Engineer: The target is small ribosomal subunit protein bS20 from Chloroflexota: MPAKKTHKQSVKRNERNHSVLSNTRSIVANARKDLASGDRDTAVESVRLAMRVLDRAVQKGILHKKNASRRKSRLAIHLNNM

The starting nanobody is: QVQLVESGGGVVQPGRSLRLSCAASGFEGEIIFMGWYRQAPGKQRELVARIFVLLDLYNYADSVKGRFTISRDNSKNTMYLQMNSLKPEDTAVYYCAATEDTSSYHYPSHWGQGTQVTVSS

This is the structural model for those sequences.
């Protein structure tokens, strides 16, 4: 088993990754809510934030690139159909 | 117990600068975001700037873009708001705010007591 300090650091990293994924899901869910509201100006801003969060999570190695691409594509399609 | 303590507010003339500080302590989990909100007389509290800490991602209200800069020092215990080119419209109580709750990206769960910024001739 690794040293206690090394194990503790690994557990903290896993908790951080979970927090980022949960926050990302919440931000994407809010963008979908704003898209459904019909207020395009609000939805544009929410979608932009969601796109930036998805891209950053991929850059940090926390979210898989294909997952992020699928979510971004779906958000873009919804926004274009408004 | 979580504590957020603001400092740096004051009365300044238009065009001048102020730097706000927020000392944070007592968080047991990861801070999801930290930021500054403000409330002008007769208005609702509004987002000014925030950092999504684990992503190192910055978000500013349109009204302050290019004039205000949010930052954290390397210790992660102190957050700053550099406010340049201040306008009378920036007059408000400024609150440091944060959340550890991943479901509450929109609303902070912890607030400071606020610091007054007054921009007037």
């Amino acid at each position: 088993m690794p040293a206690k300090k090394t194990h503790k650091q690994s557990v903290k990293r896993n908790e951080r990754n979970h927090s980022v994924l949960s926050n990302t899901r919440s931000i994407v869910a809010n963008a979908r809510k704003d898209l459904a509201s019909g207020d395009r100006d609000t939805a544009v801003e929410s979608v932009r934030l969601a796109m930036r969060v998805l891209d950053r999570a991929v850059q940090k190695g926390i979210l898989h690139k294909k997952n992020a691409s699928r979510r971004k594509s779906r958000l873009a399609i919804h926004l274009n159909n408004m | 117990q979580v504590q957020l303590v603001e400092s740096g507010g004051g009365v300044v003339q238009p065009g001048r600068s102020l730097r706000l500080s927020c000392a944070a302590s007592g968080f047991e989990g990861e801070i999801i975001f930290m930021g500054w909100y403000r409330q002008a007389p007769g208005k609702q509290r509004e987002l000014v700037a925030r950092i999504f800490v684990l992503l190192d991602l910055y978000n500013y209200a349109d009204s302050v873009k290019g004039r205000f800069t949010i930052s954290r020092d390397n210790s992660k215990n102190t957050m700053y708001l550099q406010m340049n080119s201040l306008k009378p419209e920036d007059t408000a109580v400024y609150y440091c705010a944060a959340t550890e709750d991943t479901s509450s990206y929109h609303y902070p769960s912890h607030w400071g007591q606020g610091t007054q910024v007054t921009v007037s001739s």

Where do they meet?

Analyst: On a helical surface where the target's nonpolar V20, I27, L49 and V53 lie among polar residues, including basic R52, R56 and K60 and acidic D34 and E45. All three binder CDRs contribute. Numbering is sequential along each chain, not an antibody scheme. Every structure and outcome here is a computational prediction, not an assay result.

Engineer: Does the D56K/Y58L variant bind less or more avidly than the start?

Analyst: Far less avidly, by prediction. Both CDR2 residues originally make backbone hydrogen bonds, binder D56 to target R56 and binder Y58 to target R52. The variant cannot be placed reliably. Lysine may be repelled by this basic patch, though neither swap is isolated.

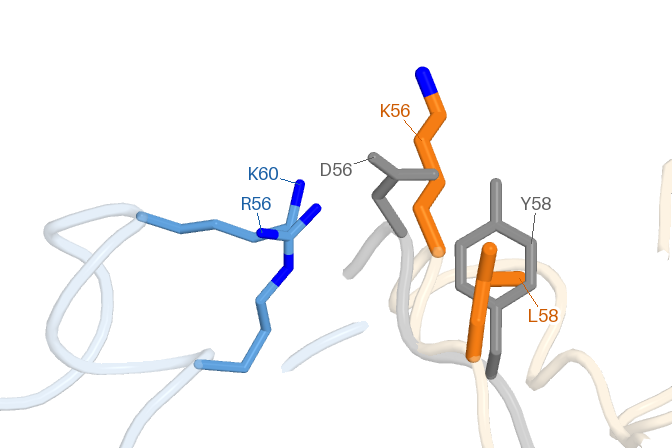
D56K/Y58L near target R56 and K60, with old side chains gray, new ones orange and target residues blue. Only one of the repeated predictions is pictured each time, with dashes for its possible hydrogen bonds; only those that persist from model to model count as bonds in the text.

Engineer: Would L55F/L57I be a stronger or weaker candidate?

Analyst: Stronger, the prediction suggests, so it becomes the parent for subsequent swaps. Binder F55 keeps leucine's contacts with target V20, V53 and R56, trading A57 for N23. Binder I57 still meets target R52 and V53 and adds R56. Together they may cover this surface better, although binder E30 loses its salt bridge to target R16.

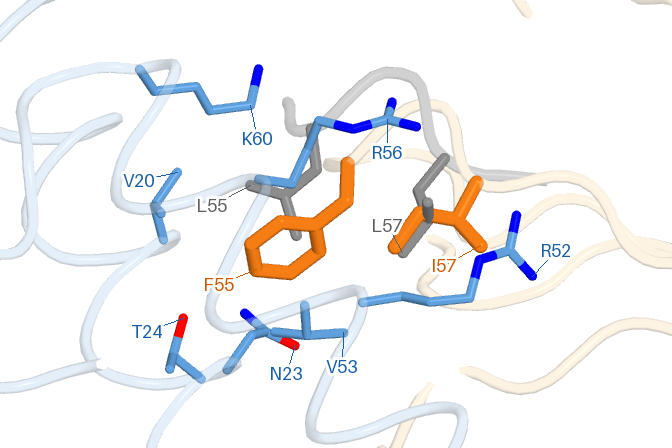
L55F/L57I beside target V20, N23, R52, V53 and R56.

Engineer: Does L54W/I57M leave binding unchanged?

Analyst: No, predicted binding drops sharply. In the parent, L54 rests against target S19, V20 and N23, and I57 against R52, V53 and R56. No dependable pose emerges afterward. Bulky tryptophan may not fit, or flexible methionine may pack less well.

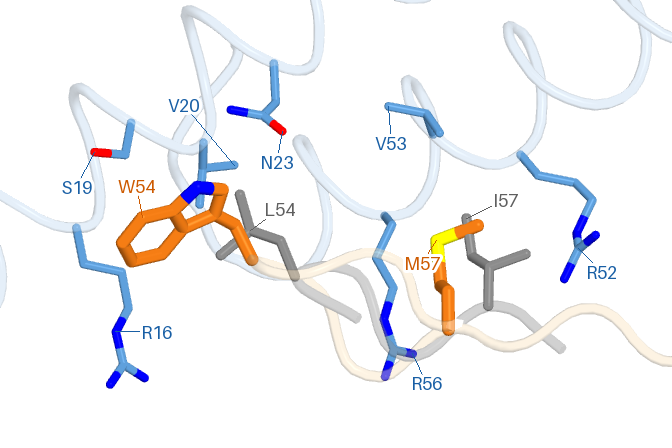
L54W/I57M with target S19, V20, N23, R52 and V53.

Engineer: Does F55N/N59E/H106W cost us anything?

Analyst: Yes, much of the predicted binding, and the pose becomes uncertain. The binder gives up F55's ring over target V20 and V53, and CDR3's H106, which hydrogen-bonds to target D34 and S46. Binder N59 only grazes target R52, so the other swaps seem likelier causes.

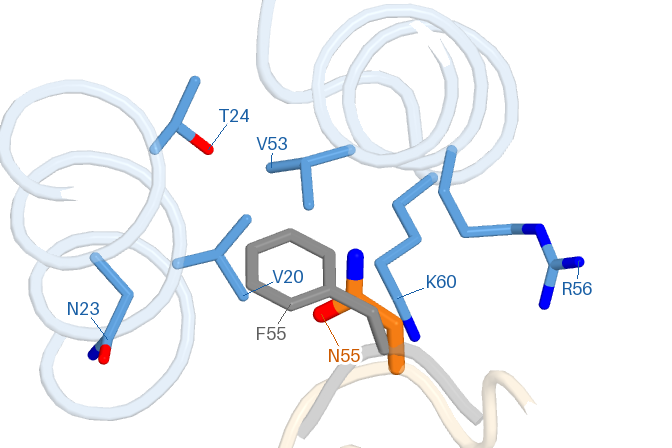
F55N overlaid on the parent's pose, near target V20, N23, V53 and R56.

Engineer: Is it correct that F33Y/F52W outperforms the parent?

Analyst: No, it is predicted to underperform badly, with no settled placement. Both binder phenylalanines lie against target I27 and L49, and F52 also reaches V53. An added hydroxyl or a larger ring may be hard to accommodate on that nonpolar patch.

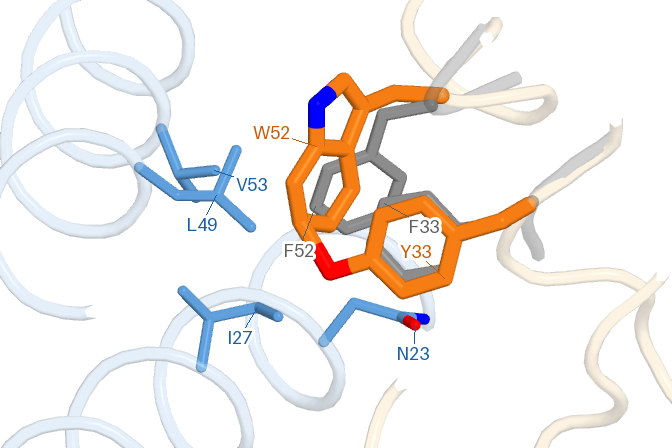
F33Y/F52W overlaid on the parent's pose, near target I27, L49 and V53.

Engineer: Does F33Y/I57R bind less or more avidly?

Analyst: Far less avidly in the model, again without a reliable pose. Arginine replaces a nonpolar contact beside target R52 and R56, so repulsion is plausible. But F33Y appears in this loss and the previous one, and could contribute to both.

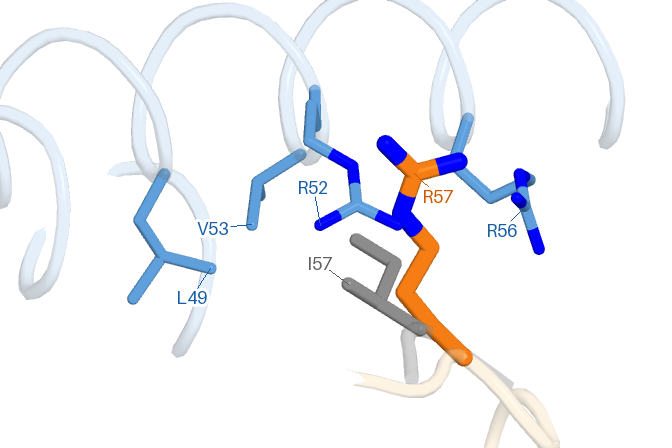
I57R overlaid on the parent's pose, beside target R52, V53 and R56.

Engineer: Would F52L/H106R be stronger or weaker?

Analyst: Stronger, by prediction, and it becomes the parent. Binder L52 only brushes the patch that phenylalanine covers. Binder R106 gives up histidine's hydrogen bonds and lightly touches target T42 and E45, while binder D56 gains a salt bridge to target K60. Positive charge near E45 may help, but these sparse contacts don't fully explain the gain.

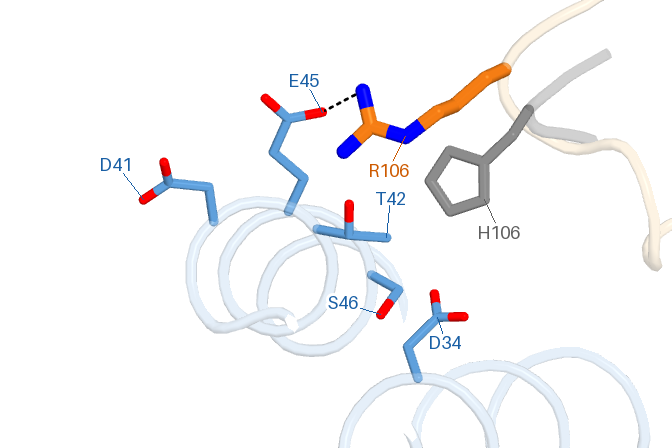
H106R among target D34, T42, E45 and S46.

Engineer: Does F55V/S103I/R106G leave binding unchanged?

Analyst: No, computed binding falls steeply, leaving no trustworthy pose. Valine probably cannot span F55's contacts, and glycine removes the binder's charge near target E45. Binder S103 only skims target N30 beforehand. The three effects can't be separated.

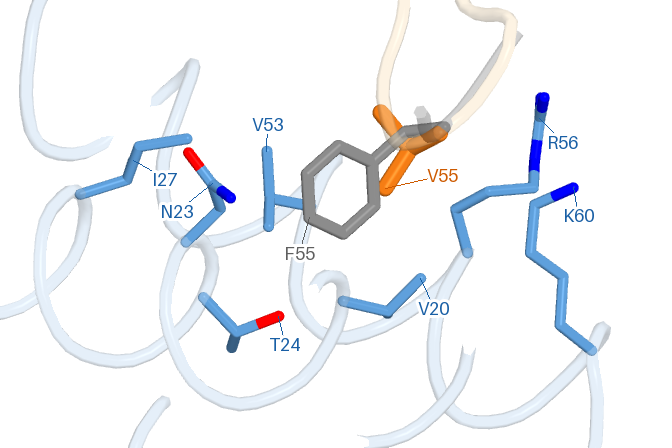
F55V overlaid on the parent's pose, near target V20, N23, V53 and R56.

Engineer: Does I32Q/Y58K cost us anything?

Analyst: Yes, predicted binding is lost. In CDR1, Q32 grazes target N23, as isoleucine does, and also S19. Binder K58 keeps the backbone bond to target R52, but the salt bridge from binder D56 to target K60 disappears. Added positive charge may be unwelcome here.

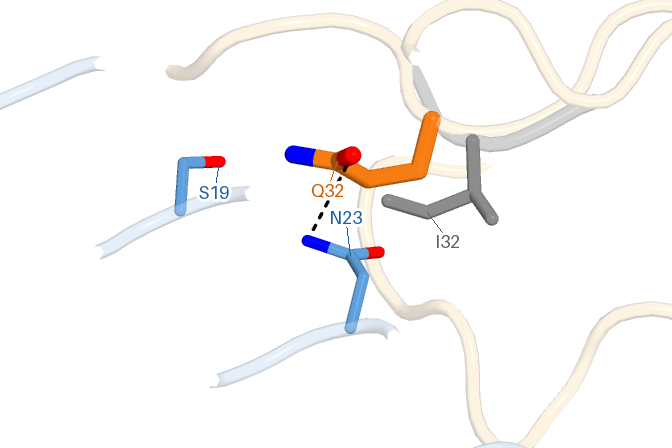
I32Q beside target S19 and N23.

Engineer: Is it correct that Y105F/R106I outperforms the parent?

Analyst: No, it underperforms in the model. Binder 105 trades a light touch on target S46 for packing against I27, while 106 leaves target T42 and E45 and just reaches N30. The salt bridge to target K60 goes too. The new nonpolar contact apparently doesn't repay those losses.

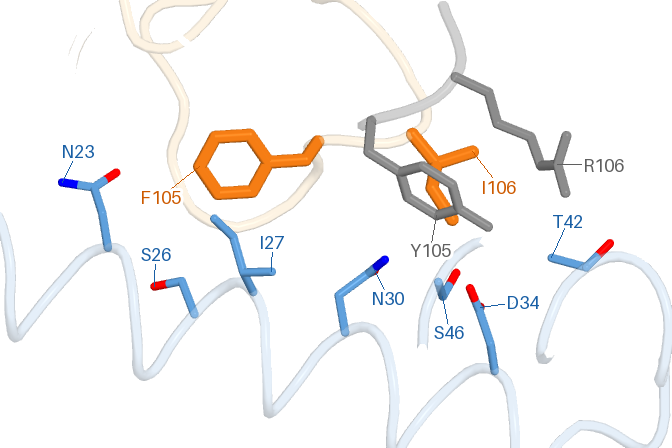
Y105F/R106I with target I27, N30, T42 and S46.

Engineer: Does T102V/S103L bind less or more avidly?

Analyst: About equally, by prediction, so the parent stays. Binder 102 keeps target I27 and shifts from S26 to N23. Binder 103 goes from skimming target N30 to lying across S26, I27 and N30. The extra contact brings no evident benefit.

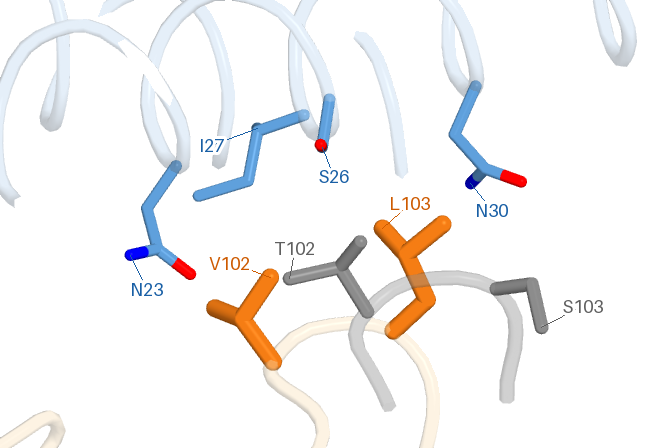
T102V/S103L against target N23, S26, I27 and N30.

Engineer: Would L52V/F55I/I57Q be stronger or weaker?

Analyst: Much weaker, the model suggests, with no credible pose. The swaps shorten the binder's lightly engaged L52, remove F55's ring and make position 57 polar. All three neighbor target V53, so thinner nonpolar coverage there is a plausible cause.

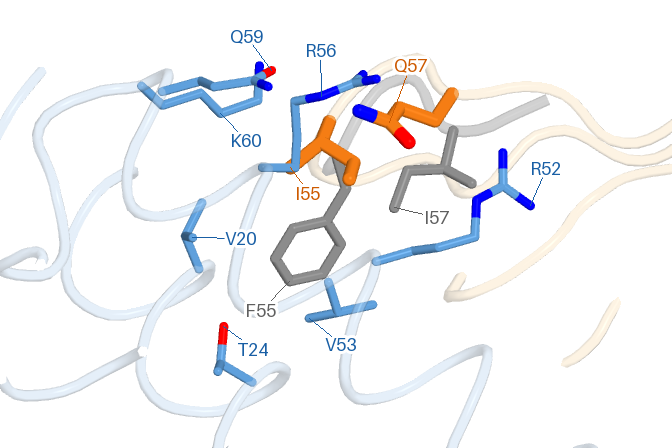
F55I/I57Q overlaid on the parent's pose, near target V20, R52, V53 and R56.

Engineer: Does I32Q/F33W/T102V leave binding unchanged?

Analyst: No, predicted binding goes up, making this the parent. Binder Q32 turns a glancing contact with target N23 into a hydrogen bond. W33 reaches target L49, where the parent's F33 has no stable contact, and V102 meets target N23 and I27. Binder R50 also gains a salt bridge to target E45. I32Q and T102V each appear earlier without a gain, which suggests W33 or the combination matters.

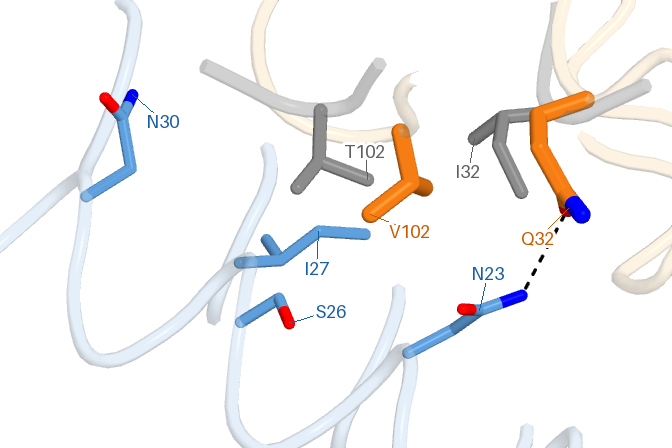
I32Q/T102V with target N23, S26 and I27.

Engineer: Does Q32T/W33I/I57Q cost us anything?

Analyst: Yes, a great deal of predicted binding. The shorter binder T32 loses the hydrogen bond to target N23, and I33 no longer reaches L49. Binder Q57 keeps target R52 and R56 but loses V53, and binder Y58's backbone bond disappears. Both reach and nonpolar character seem to matter.

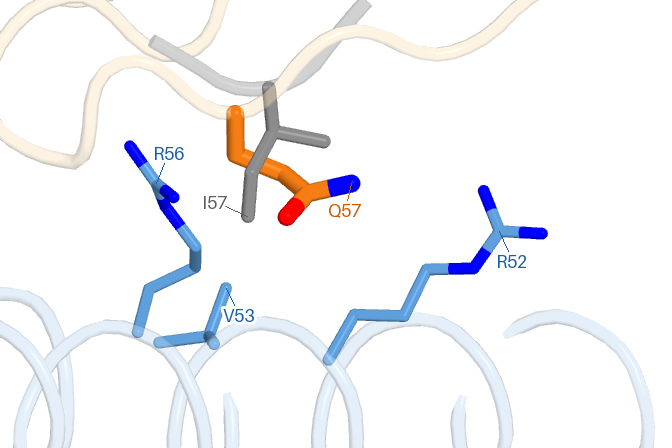
I57Q beside target R52, V53 and R56.

Engineer: Is it correct that R50K/D56Y outperforms the parent?

Analyst: No, it is expected to underperform. Binder K50 keeps the charge but loses the salt bridge to target E45, perhaps because lysine is shorter. Binder Y56 retains the backbone bond to target R56 but offers no negative charge to that basic patch.

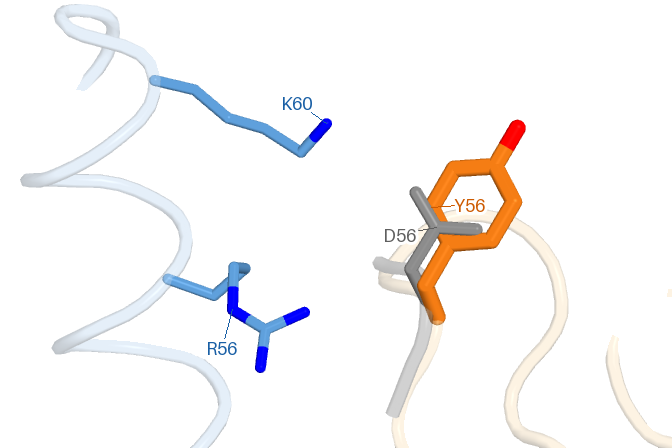
D56Y near target R56 and K60.

Engineer: Does S103M/R106Q bind less or more avidly?

Analyst: Less avidly, as computed. In this parent, R106 forms salt bridges with target D34 and E45 and hydrogen bonds with S46 and T42's backbone. Neutral Q106 holds none of them, the likelier cause. Binder M103 exchanges serine's bond to the target S26 backbone for packing along S26, I27 and N30.

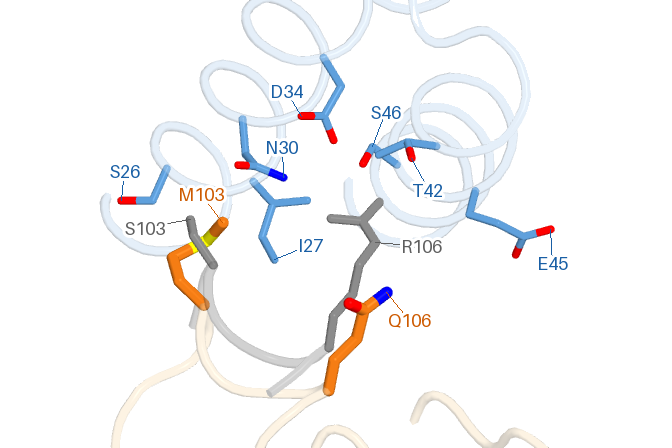
S103M/R106Q with target S26, I27, N30, D34 and E45.

Engineer: Would S103L/P108F be stronger or weaker?

Analyst: Stronger, by prediction, and both swaps are kept. Binder L103 replaces that same hydrogen bond with packing across target S26, I27 and N30, while R106 retains its salt bridges. Binder 108 has no stable target contact before or after. Since S103L is neutral alongside T102V earlier, the changed background or an indirect effect of F108 may matter.

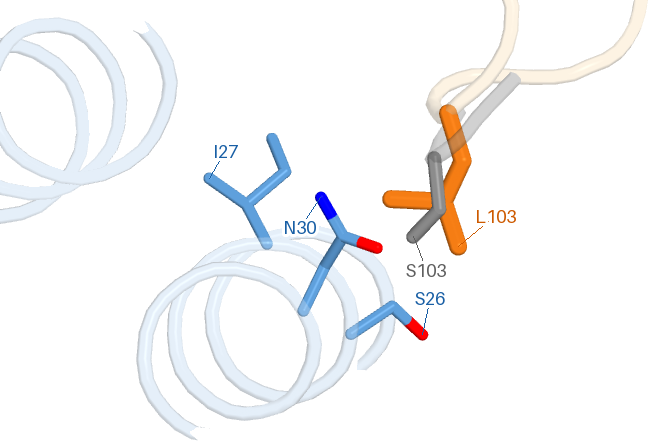
S103L against target S26, I27 and N30.

Engineer: Which design is best overall?

Analyst: That last variant, predicted to bind far better than the start. It carries I32Q/F33W/F52L/L55F/L57I/T102V/S103L/H106R/P108F: QVQLVESGGGVVQPGRSLRLSCAASGFEGEIQWMGWYRQAPGKQRELVARILVLFDIYNYADSVKGRFTISRDNSKNTMYLQMNSLKPEDTAVYYCAATEDVLSYRYFSHWGQGTQVTVSS

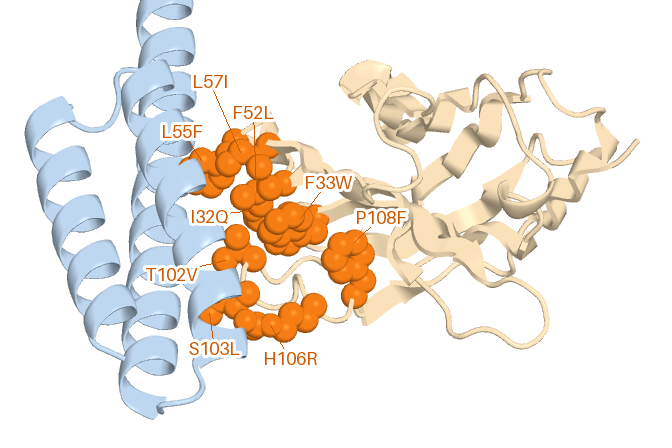
The final complex, with the target pale blue, the binder pale orange and side chains changed from the start as orange spheres.

Engineer: What does this target want from a binder?

Analyst: The predictions favor a nonpolar CDR2, with L54, F55 and I57 covering target V20 and V53, and backbone bonds to target R52 and R56. They favor an amide at binder 32 for target N23, a large ring at 33 for L49, and aliphatic residues at 102 and 103 over I27. Complementary charges complete the interface: binder D56 for target K60, and binder R106 for target D34 and E45.

They disfavor smaller residues at binder 55, polar ones at 57, added positive charge at 56 through 58, tryptophan at 52 or 54, tyrosine at 33, and losing R106. Every variant combines swaps, so each single-position preference remains an inference.